Side chain replacements in a nanobody against a DUF4367 protein

A glutamate stood out on the target, a DUF4367 domain-containing protein from Paenibacillus. It followed a glycine and a phenylalanine in a loop just past a helix, placing a negative charge beside a largely nonpolar patch. Every structure and binding effect described here was a computer prediction, and none was measured.

Target sequence: MLVSPGIKEYSSLQELVAGIGFEVTDIGGIPFEVEDTSYFSIGVETAQIRYSGANNSLTFRISPGTNDNSGNYEEYGDANIIQIGNEQATIKGNQGKYELAIWNSQGFSYSLSLKKGVSEEELLSMIKSVR

Starting nanobody: QVQLVESGGGLVQPRGSLRLSCAASGFTFSRWAMSWYRQAPGKEREMVSTILPGDGRTNYSDSVKGRFTISRDNAKNTVYLHMNSLKPEDTAVYYCNAGKGENGPWGQGTQVTVSS

The two are predicted to dock like this:
Amino acid sequence: MLVSPGIKEYSSLQELVAGIGFEVTDIGGIPFEVEDTSYFSIGVETAQIRYSGANNSLTFRISPGTNDNSGNYEEYGDANIIQIGNEQATIKGNQGKYELAIWNSQGFSYSLSLKKGVSEEELLSMIKSVR
Amino acid sequence: QVQLVESGGGLVQPRGSLRLSCAASGFTFSRWAMSWYRQAPGKEREMVSTILPGDGRTNYSDSVKGRFTISRDNAKNTVYLHMNSLKPEDTAVYYCNAGKGENGPWGQGTQVTVSS
């Protein structure tokens, strides 16, 4: 097998939606210049979009339900809860730079993971871009 | 709790038409692909048609292309299958499903019988 079981790459957002069976949208407000965007499914339940630039990258995941889908169990020096309308996001990072956000909305679980931390304001802008 | 309720099946003569409906509740209907599957006696369940969320792109199995039309009404949480030019080979229990049919809930199904 040339591709690892459970991970499949798609040529476009529309093909990812067709493959995973639920609505997925690109994220906005990314605080670095995106040079490459790739679309994946993980198993039968998780959609993933990776945005890559010269010095940072962002992994965005969506899955049904409420379980943390980030795959990130790293300990961080900062862990906060921020308010997004009537919902909350958990954000984690170090020294005021955040690398992880996890939240639930409308029956879906979401996560953002960054290679290099960004400000709370930058992170919140990305979270709010997702309907 | 998720519920899917199919209706509209029945006995029809060859070349006849039927419209199937599937009423959905218990989930955010508009965000999910909706599909029709069918299972004839002694055969495995097979995909008939899918309609995607968002742009509503449709897909059909080769055996039904040009004869069946899938549509959805997000305001009514309902997906439809308009079946025309029916053949005895279309005889099956028809099921609707949310998603791609692998882990989604299934309804009870509705029987379509095309007499020979």

Numbering ran sequentially along each chain, without an antibody scheme. In the starting model, the nanobody's CDR1 loop lay against the target loop, with backbone hydrogen bonds from Arg31 to target Glu23 and from Ala33 to target Gly21. CDR2 and CDR3 met the neighbouring helix. All replacements were in the nanobody, and each variant was compared with the parent, the best design up to that point.

The first variant combined p.Ala33Arg, p.Leu52Gly and p.Glu102Phe. Ala33 had rested on target Gly21 and CDR2's Leu52 on target Ala18, while CDR3's Glu102 grazed target Val44. It was expected to be a much weaker binder. No reliable complex emerged, so contacts could not explain the loss.

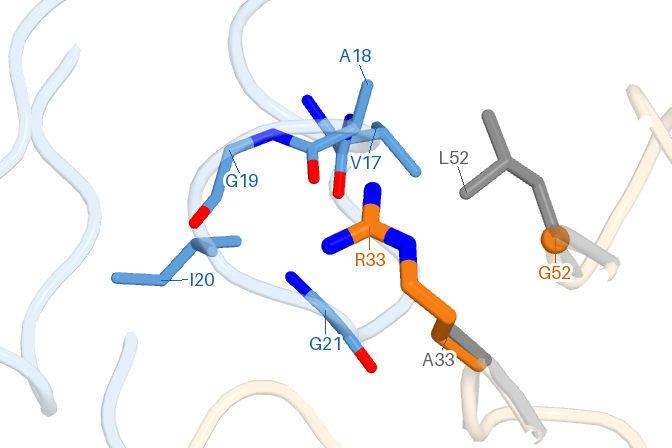
The replacements p.Ala33Arg and p.Leu52Gly on the parent's pose near target Ala18 and Gly21, with old side chains gray, new ones orange and target residues blue. Throughout, dashed lines are the polar contacts of just the one model drawn; the text follows the consensus of the predictions, so the two can differ.

Next came p.Ala33Pro, p.Leu52Pro and p.Pro53Arg, at positions touching target Gly21, Ala18 and, for Pro53, target Val17, Phe22 and Glu23. A far weaker binder was predicted, with no dependable placement. Proline lacks an amide hydrogen, so it may have disrupted the backbone pairing at position 33.

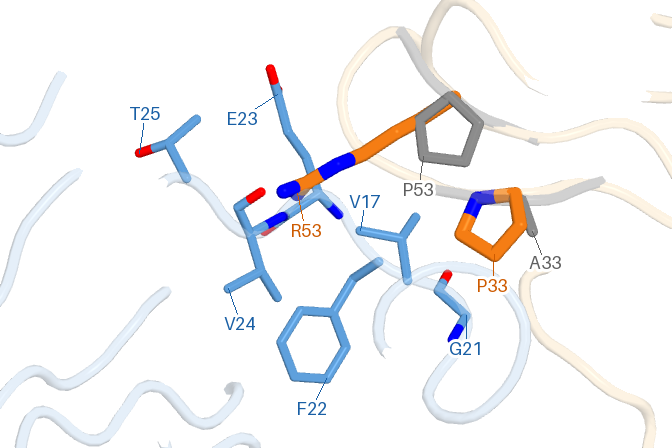
The replacements p.Pro53Arg and p.Ala33Pro on the parent's pose, near target Val17 and Gly21 to Glu23.

The pair p.Arg31Asn and p.Arg57Gln changed arginines that had formed salt bridges with target Glu23 and Glu15, respectively. Arg31 had also lain against target Phe108 and hydrogen-bonded to target Tyr110. The variant was expected to bind much more weakly. Its position was uncertain, but a short, neutral asparagine probably could not do Arg31's several jobs.

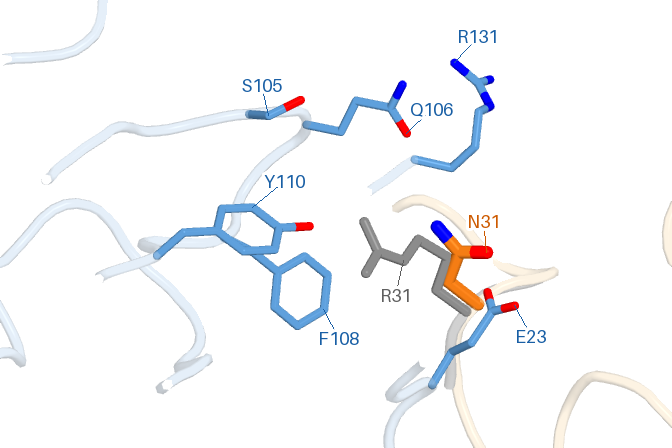
The replacement p.Arg31Asn on the parent's pose, near target Glu23, Phe108 and Tyr110.

Another variant carried p.Trp32Tyr, p.Arg57Thr and p.Lys100Pro. Trp32 had covered target Phe22, Pro64 and Phe108, Arg57 had paired with target Glu15, and Lys100 had leaned on target Ile20. The prediction was a far weaker binder. No trustworthy pose was found, though proline may have constrained CDR3 unfavorably.

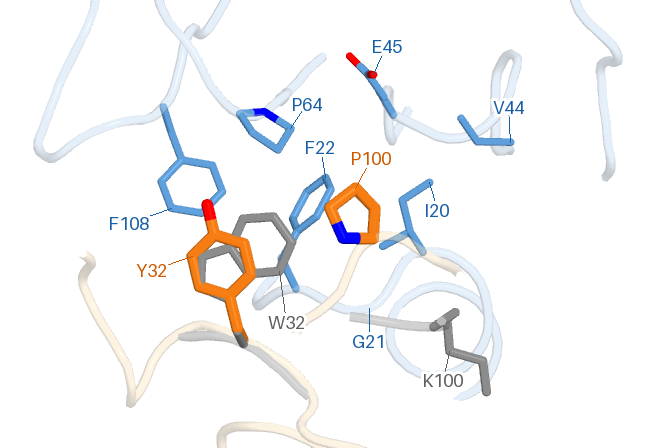
The replacements p.Trp32Tyr and p.Lys100Pro beside target Ile20, Phe22 and Phe108.

In CDR2, p.Leu52Phe and p.Arg57Tyr put rings where the parent met target Ala18 and Glu15. This was expected to be a much weaker binder. It could not be placed reliably, perhaps because the rings together crowded the helix.

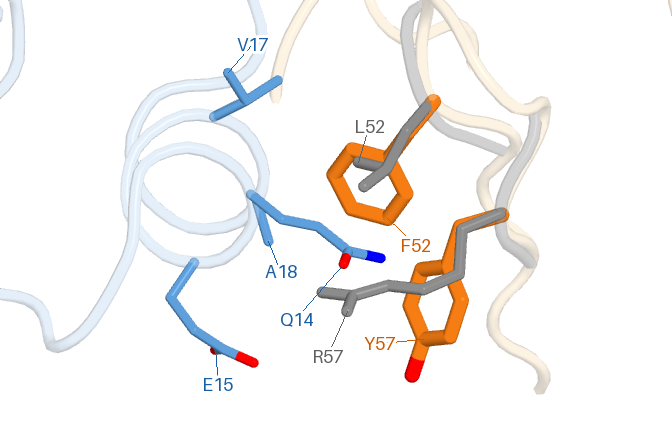
The replacements p.Leu52Phe and p.Arg57Tyr beside target Glu15 and Ala18.

With p.Arg31Tyr, p.Trp32Ser and p.Leu52Val, the changes fell on partners of target Glu23, Phe22 and Ala18, respectively. Predicted binding dropped steeply, and the pose was unresolved. Losing both a positive charge and a broad nonpolar ring was a plausible cause.

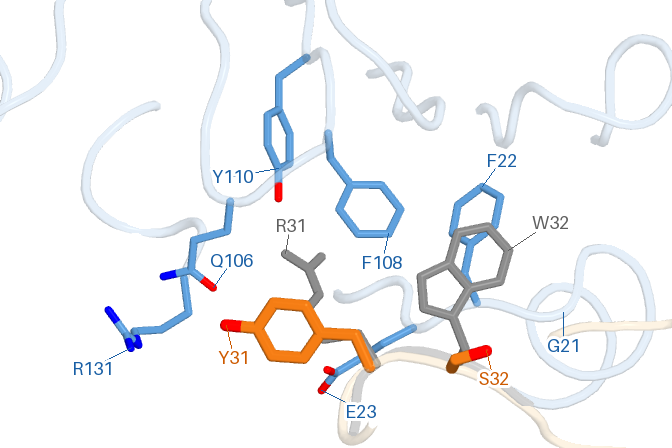
The replacements p.Arg31Tyr and p.Trp32Ser on the parent's pose, near target Phe22, Glu23 and Phe108.

At the rim, p.Thr28Tyr and p.Asn103Tyr replaced residues that had only brushed target Gln106 and Val44, respectively. The variant was expected to be a stronger binder and became the parent. Tyr28 lay against target Gln106 and Gly107, and Arg31 gained a hydrogen bond to that glutamine. Tyr103 made no lasting contact, suggesting, without proof, that the surface covered by Tyr28 mattered more.

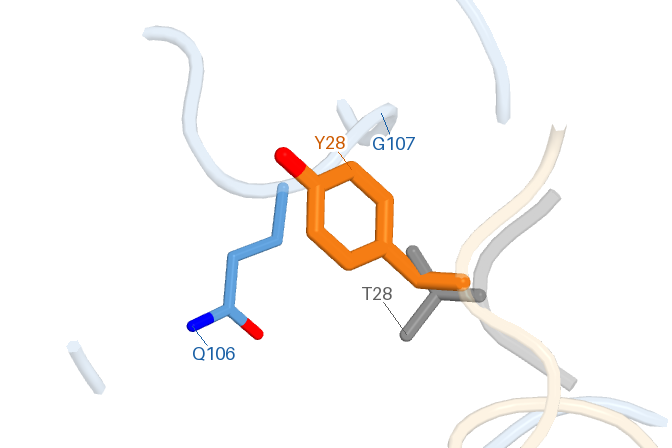
The replacement p.Thr28Tyr beside target Gln106 and Gly107.

Then p.Arg31Lys, p.Ala33Leu and p.Pro53Ala altered residues lining the target loop from Gly21 to Glu23. A much weaker binder was expected. The backbone bonds and salt bridge survived, but Lys31 lacked the bond to target Tyr110, and Ala53 merely grazed target Glu23. Losing that bond, or proline's fit against target Val17 and Phe22, could have been responsible.

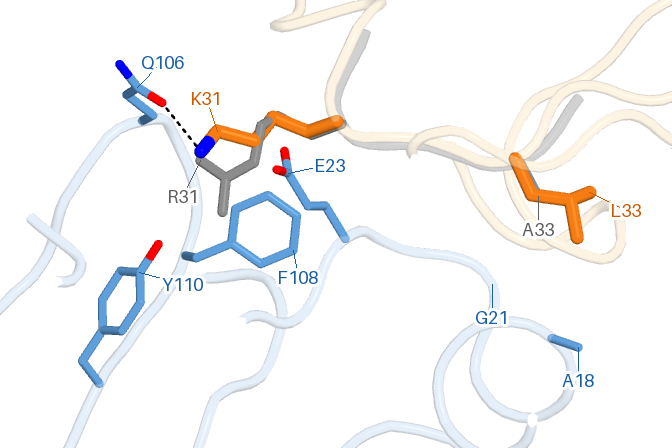
The replacements p.Arg31Lys and p.Ala33Leu beside target Gly21, Glu23 and Tyr110.

The next variant joined p.Trp32Tyr, over target Phe22, Pro64 and Phe108, with p.Lys100Asn, where lysine now only skimmed target Ala18, Gly19 and Gly21. It was predicted to bind more strongly, and both replacements were kept. Tyr32 still covered both phenylalanines. Asn100 rested on target Ile20 and hydrogen-bonded to the backbone of target Gly19, Ile20 and Val44, while Tyr103 settled onto target Ile20 and bonded to the backbone there and at Gly21. The short amide apparently suited this exposed backbone and may have positioned CDR3. Tyrosine at 32 was evidently acceptable in this setting, despite its earlier appearance alongside Thr57 and Pro100.

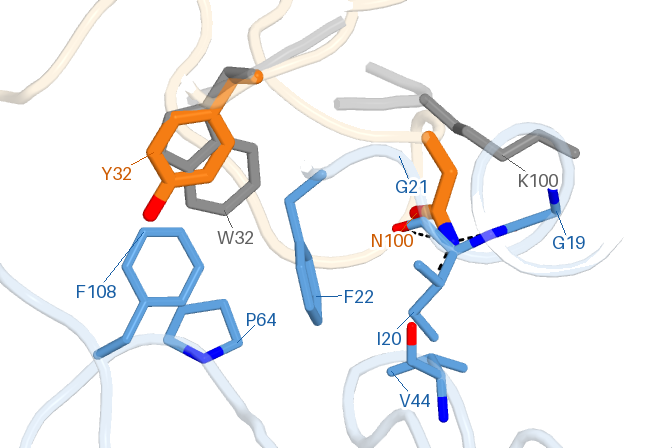
The replacements p.Trp32Tyr and p.Lys100Asn beside target Gly19, Ile20, Phe22, Val44 and Phe108.

The replacements p.Ala33Lys, p.Asp55Thr and p.Arg57Gln followed. Ala33 had sat on target Gly21, Asp55 had no stable partner, and Arg57 had paired with target Glu15. Expected to be a stronger binder, this variant became the parent. Lys33 kept alanine's contacts and added a hydrogen bond to the backbone of target Ala18, plausibly because carbonyls near a helix end welcome a positive amine. Thr55 only brushed target Gln14, and Gln57 made no steady contact, so that salt bridge seemed dispensable here.

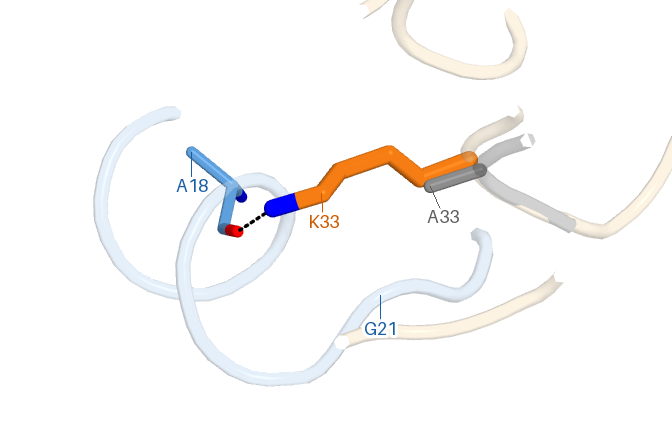
The replacement p.Ala33Lys beside target Ala18 and Gly21.

Within CDR1, p.Arg31Lys, p.Tyr32Leu and p.Lys33Ala changed the partners of target Glu23 and Tyr110, of Phe22 and Phe108, and of Ala18. The expected result was a far weaker binder. The salt bridge remained, but the bonds to target Tyr110 and Ala18 vanished and Leu32 scarcely reached the phenylalanines. Charge pairing alone seemed insufficient.

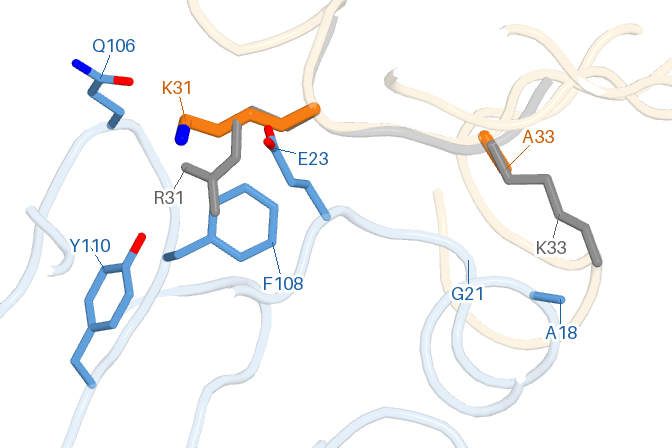
The replacements p.Arg31Lys and p.Lys33Ala beside target Ala18, Glu23 and Tyr110.

The same parent residues, with the same contacts, then underwent p.Arg31Val, p.Tyr32Ile and p.Lys33Ala. Binding was predicted to be much weaker, with no convincing pose. These smaller aliphatic side chains offered neither charge nor hydrogen bonds, which probably contributed.

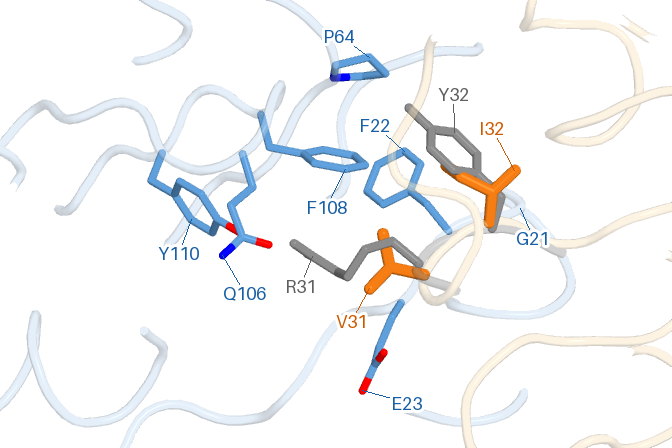
The replacements p.Arg31Val and p.Tyr32Ile beside target Phe22, Glu23 and Phe108.

Together, p.Tyr28Thr and p.Lys33Ala restored starting residues where tyrosine had covered target Gln106 and Gly107 and lysine had bonded to target Ala18. This variant was expected to be a far weaker binder. Thr28 hydrogen-bonded to the backbone of target Gln106, while Ala33 held only target Gly21. At least one of the larger side chains therefore appeared important.

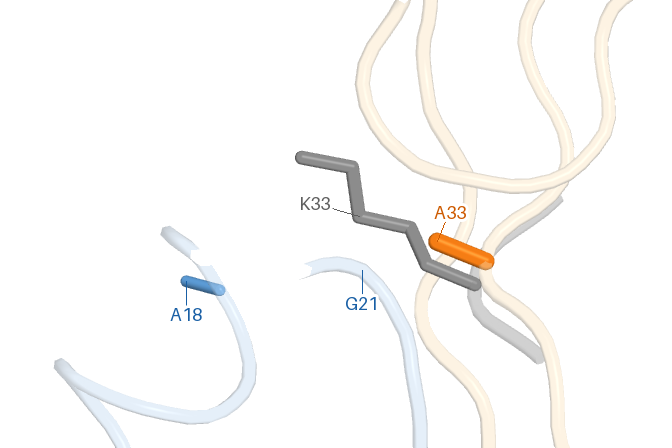
The replacement p.Lys33Ala beside target Ala18 and Gly21.

Across the three loops, p.Arg31Lys, p.Leu52Phe and p.Glu102Ile replaced residues lying against target Glu23, Ala18 and Val44, respectively. The prediction was for much weaker binding. Phe52 reached target Val17 as well as Ala18, but Lys31 missed target Tyr110 and Ile102 had no steady partner. Pro53 also left target Phe22, and Asn100 lost its bonds to target Gly19 and Ile20, suggesting a wider shift in fit.

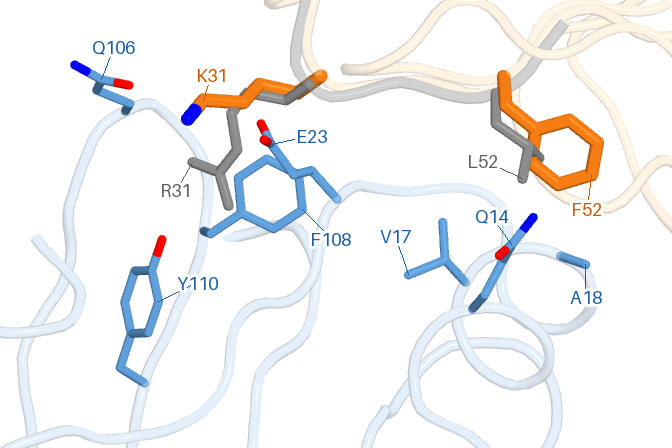
The replacements p.Arg31Lys and p.Leu52Phe beside target Val17, Ala18, Glu23 and Tyr110.

Another combination, p.Arg31Lys, p.Tyr32Leu and p.Asn100Arg, altered contacts with target Glu23, the two target phenylalanines and the backbone around target Ile20. A far weaker binder was expected. Lys31 again missed target Tyr110, and Leu32 made only glancing contact. Arg100 lay on target Ile20 and Val44 but bonded only to the latter, while Glu102 left target Val44 and Tyr103 left target Ile20. The long arginine may have displaced its neighbours.

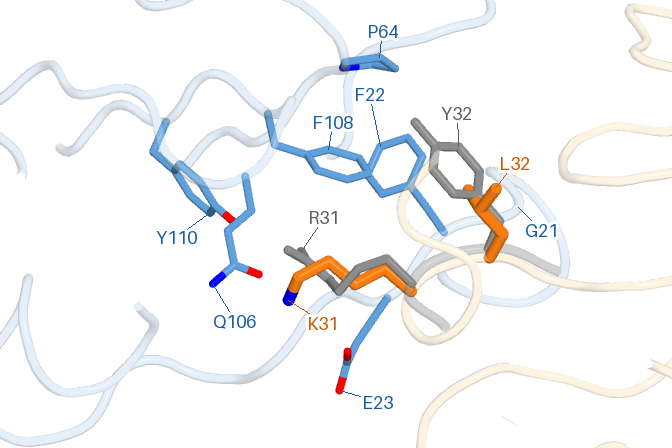
The replacements p.Arg31Lys and p.Tyr32Leu beside target Phe22, Glu23, Phe108 and Tyr110.

The pair p.Tyr32Asp and p.Pro53Tyr changed two residues that had both rested on target Phe22. It was expected to give a much weaker binder. The pose was uncertain, though a carboxylate would probably suit the nonpolar patch poorly, and tyrosine may have overfilled proline's space.

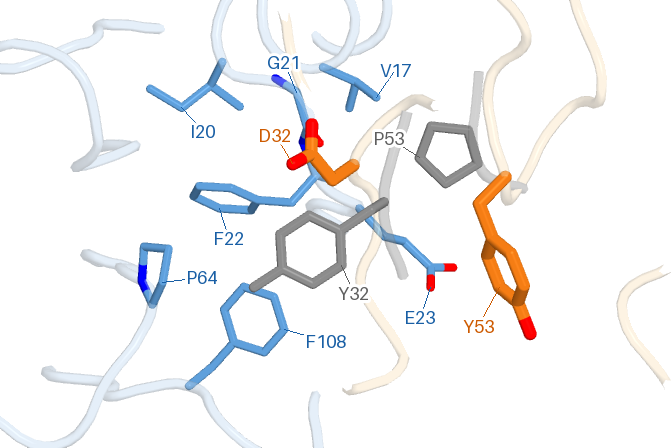
The replacements p.Tyr32Asp and p.Pro53Tyr on the parent's pose, near target Val17, Phe22 and Phe108.

In a variant with p.Arg31Gly, p.Tyr32Gly and p.Tyr103Phe, the old CDR1 residues had engaged target Glu23, Phe22 and Phe108. Tyr103 had bonded to the backbone of target Ile20 and Gly21 and nestled among target Ile20, Phe22, Val44 and Glu45. Far weaker binding was predicted, without a reliable complex. Removing two CDR1 side chains could have sufficed, leaving the value of Tyr103's hydroxyl unresolved.

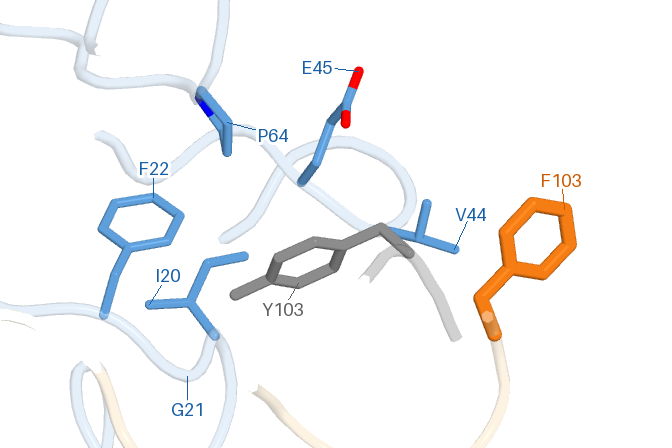
The replacement p.Tyr103Phe on the parent's pose, near target Ile20, Gly21 and Val44.

The best design carried p.Thr28Tyr, p.Trp32Tyr, p.Ala33Lys, p.Asp55Thr, p.Arg57Gln, p.Lys100Asn and p.Asn103Tyr. It was expected to be a much stronger binder than the starting nanobody, and its interface was modelled with confidence.

Final sequence: QVQLVESGGGLVQPRGSLRLSCAASGFYFSRYKMSWYRQAPGKEREMVSTILPGTGQTNYSDSVKGRFTISRDNAKNTVYLHMNSLKPEDTAVYYCNAGNGEYGPWGQGTQVTVSS

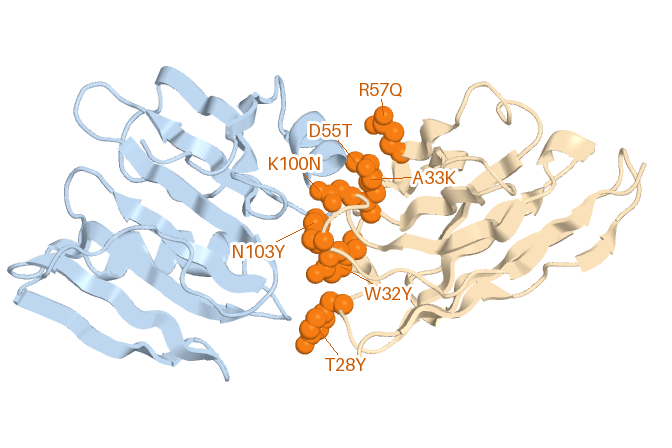
The whole final complex, with the target pale blue, the nanobody pale orange and side chains that differ from the start as orange spheres.

Overall, the predictions favored a binder that paired its CDR1 backbone with target Gly21 and Glu23. They favored arginine at 31, reaching both target Glu23 and Tyr110, an aromatic ring at 32 over target Phe22 and Phe108, and tyrosine at 28 against target Gln106 and Gly107. Lys33, Asn100 and Tyr103 supplied hydrogen bonds to the target backbone around the helix end, while Leu52 and Pro53 gave compact nonpolar contact and Glu102 rested on target Val44.

The predictions disfavored variants with other residues at 31, even lysine, nonaromatic residues at 32, replacements at 52 or 53, or proline or arginine at 33 or 100. Because replacements always came in groups, each single-position preference remained an inference.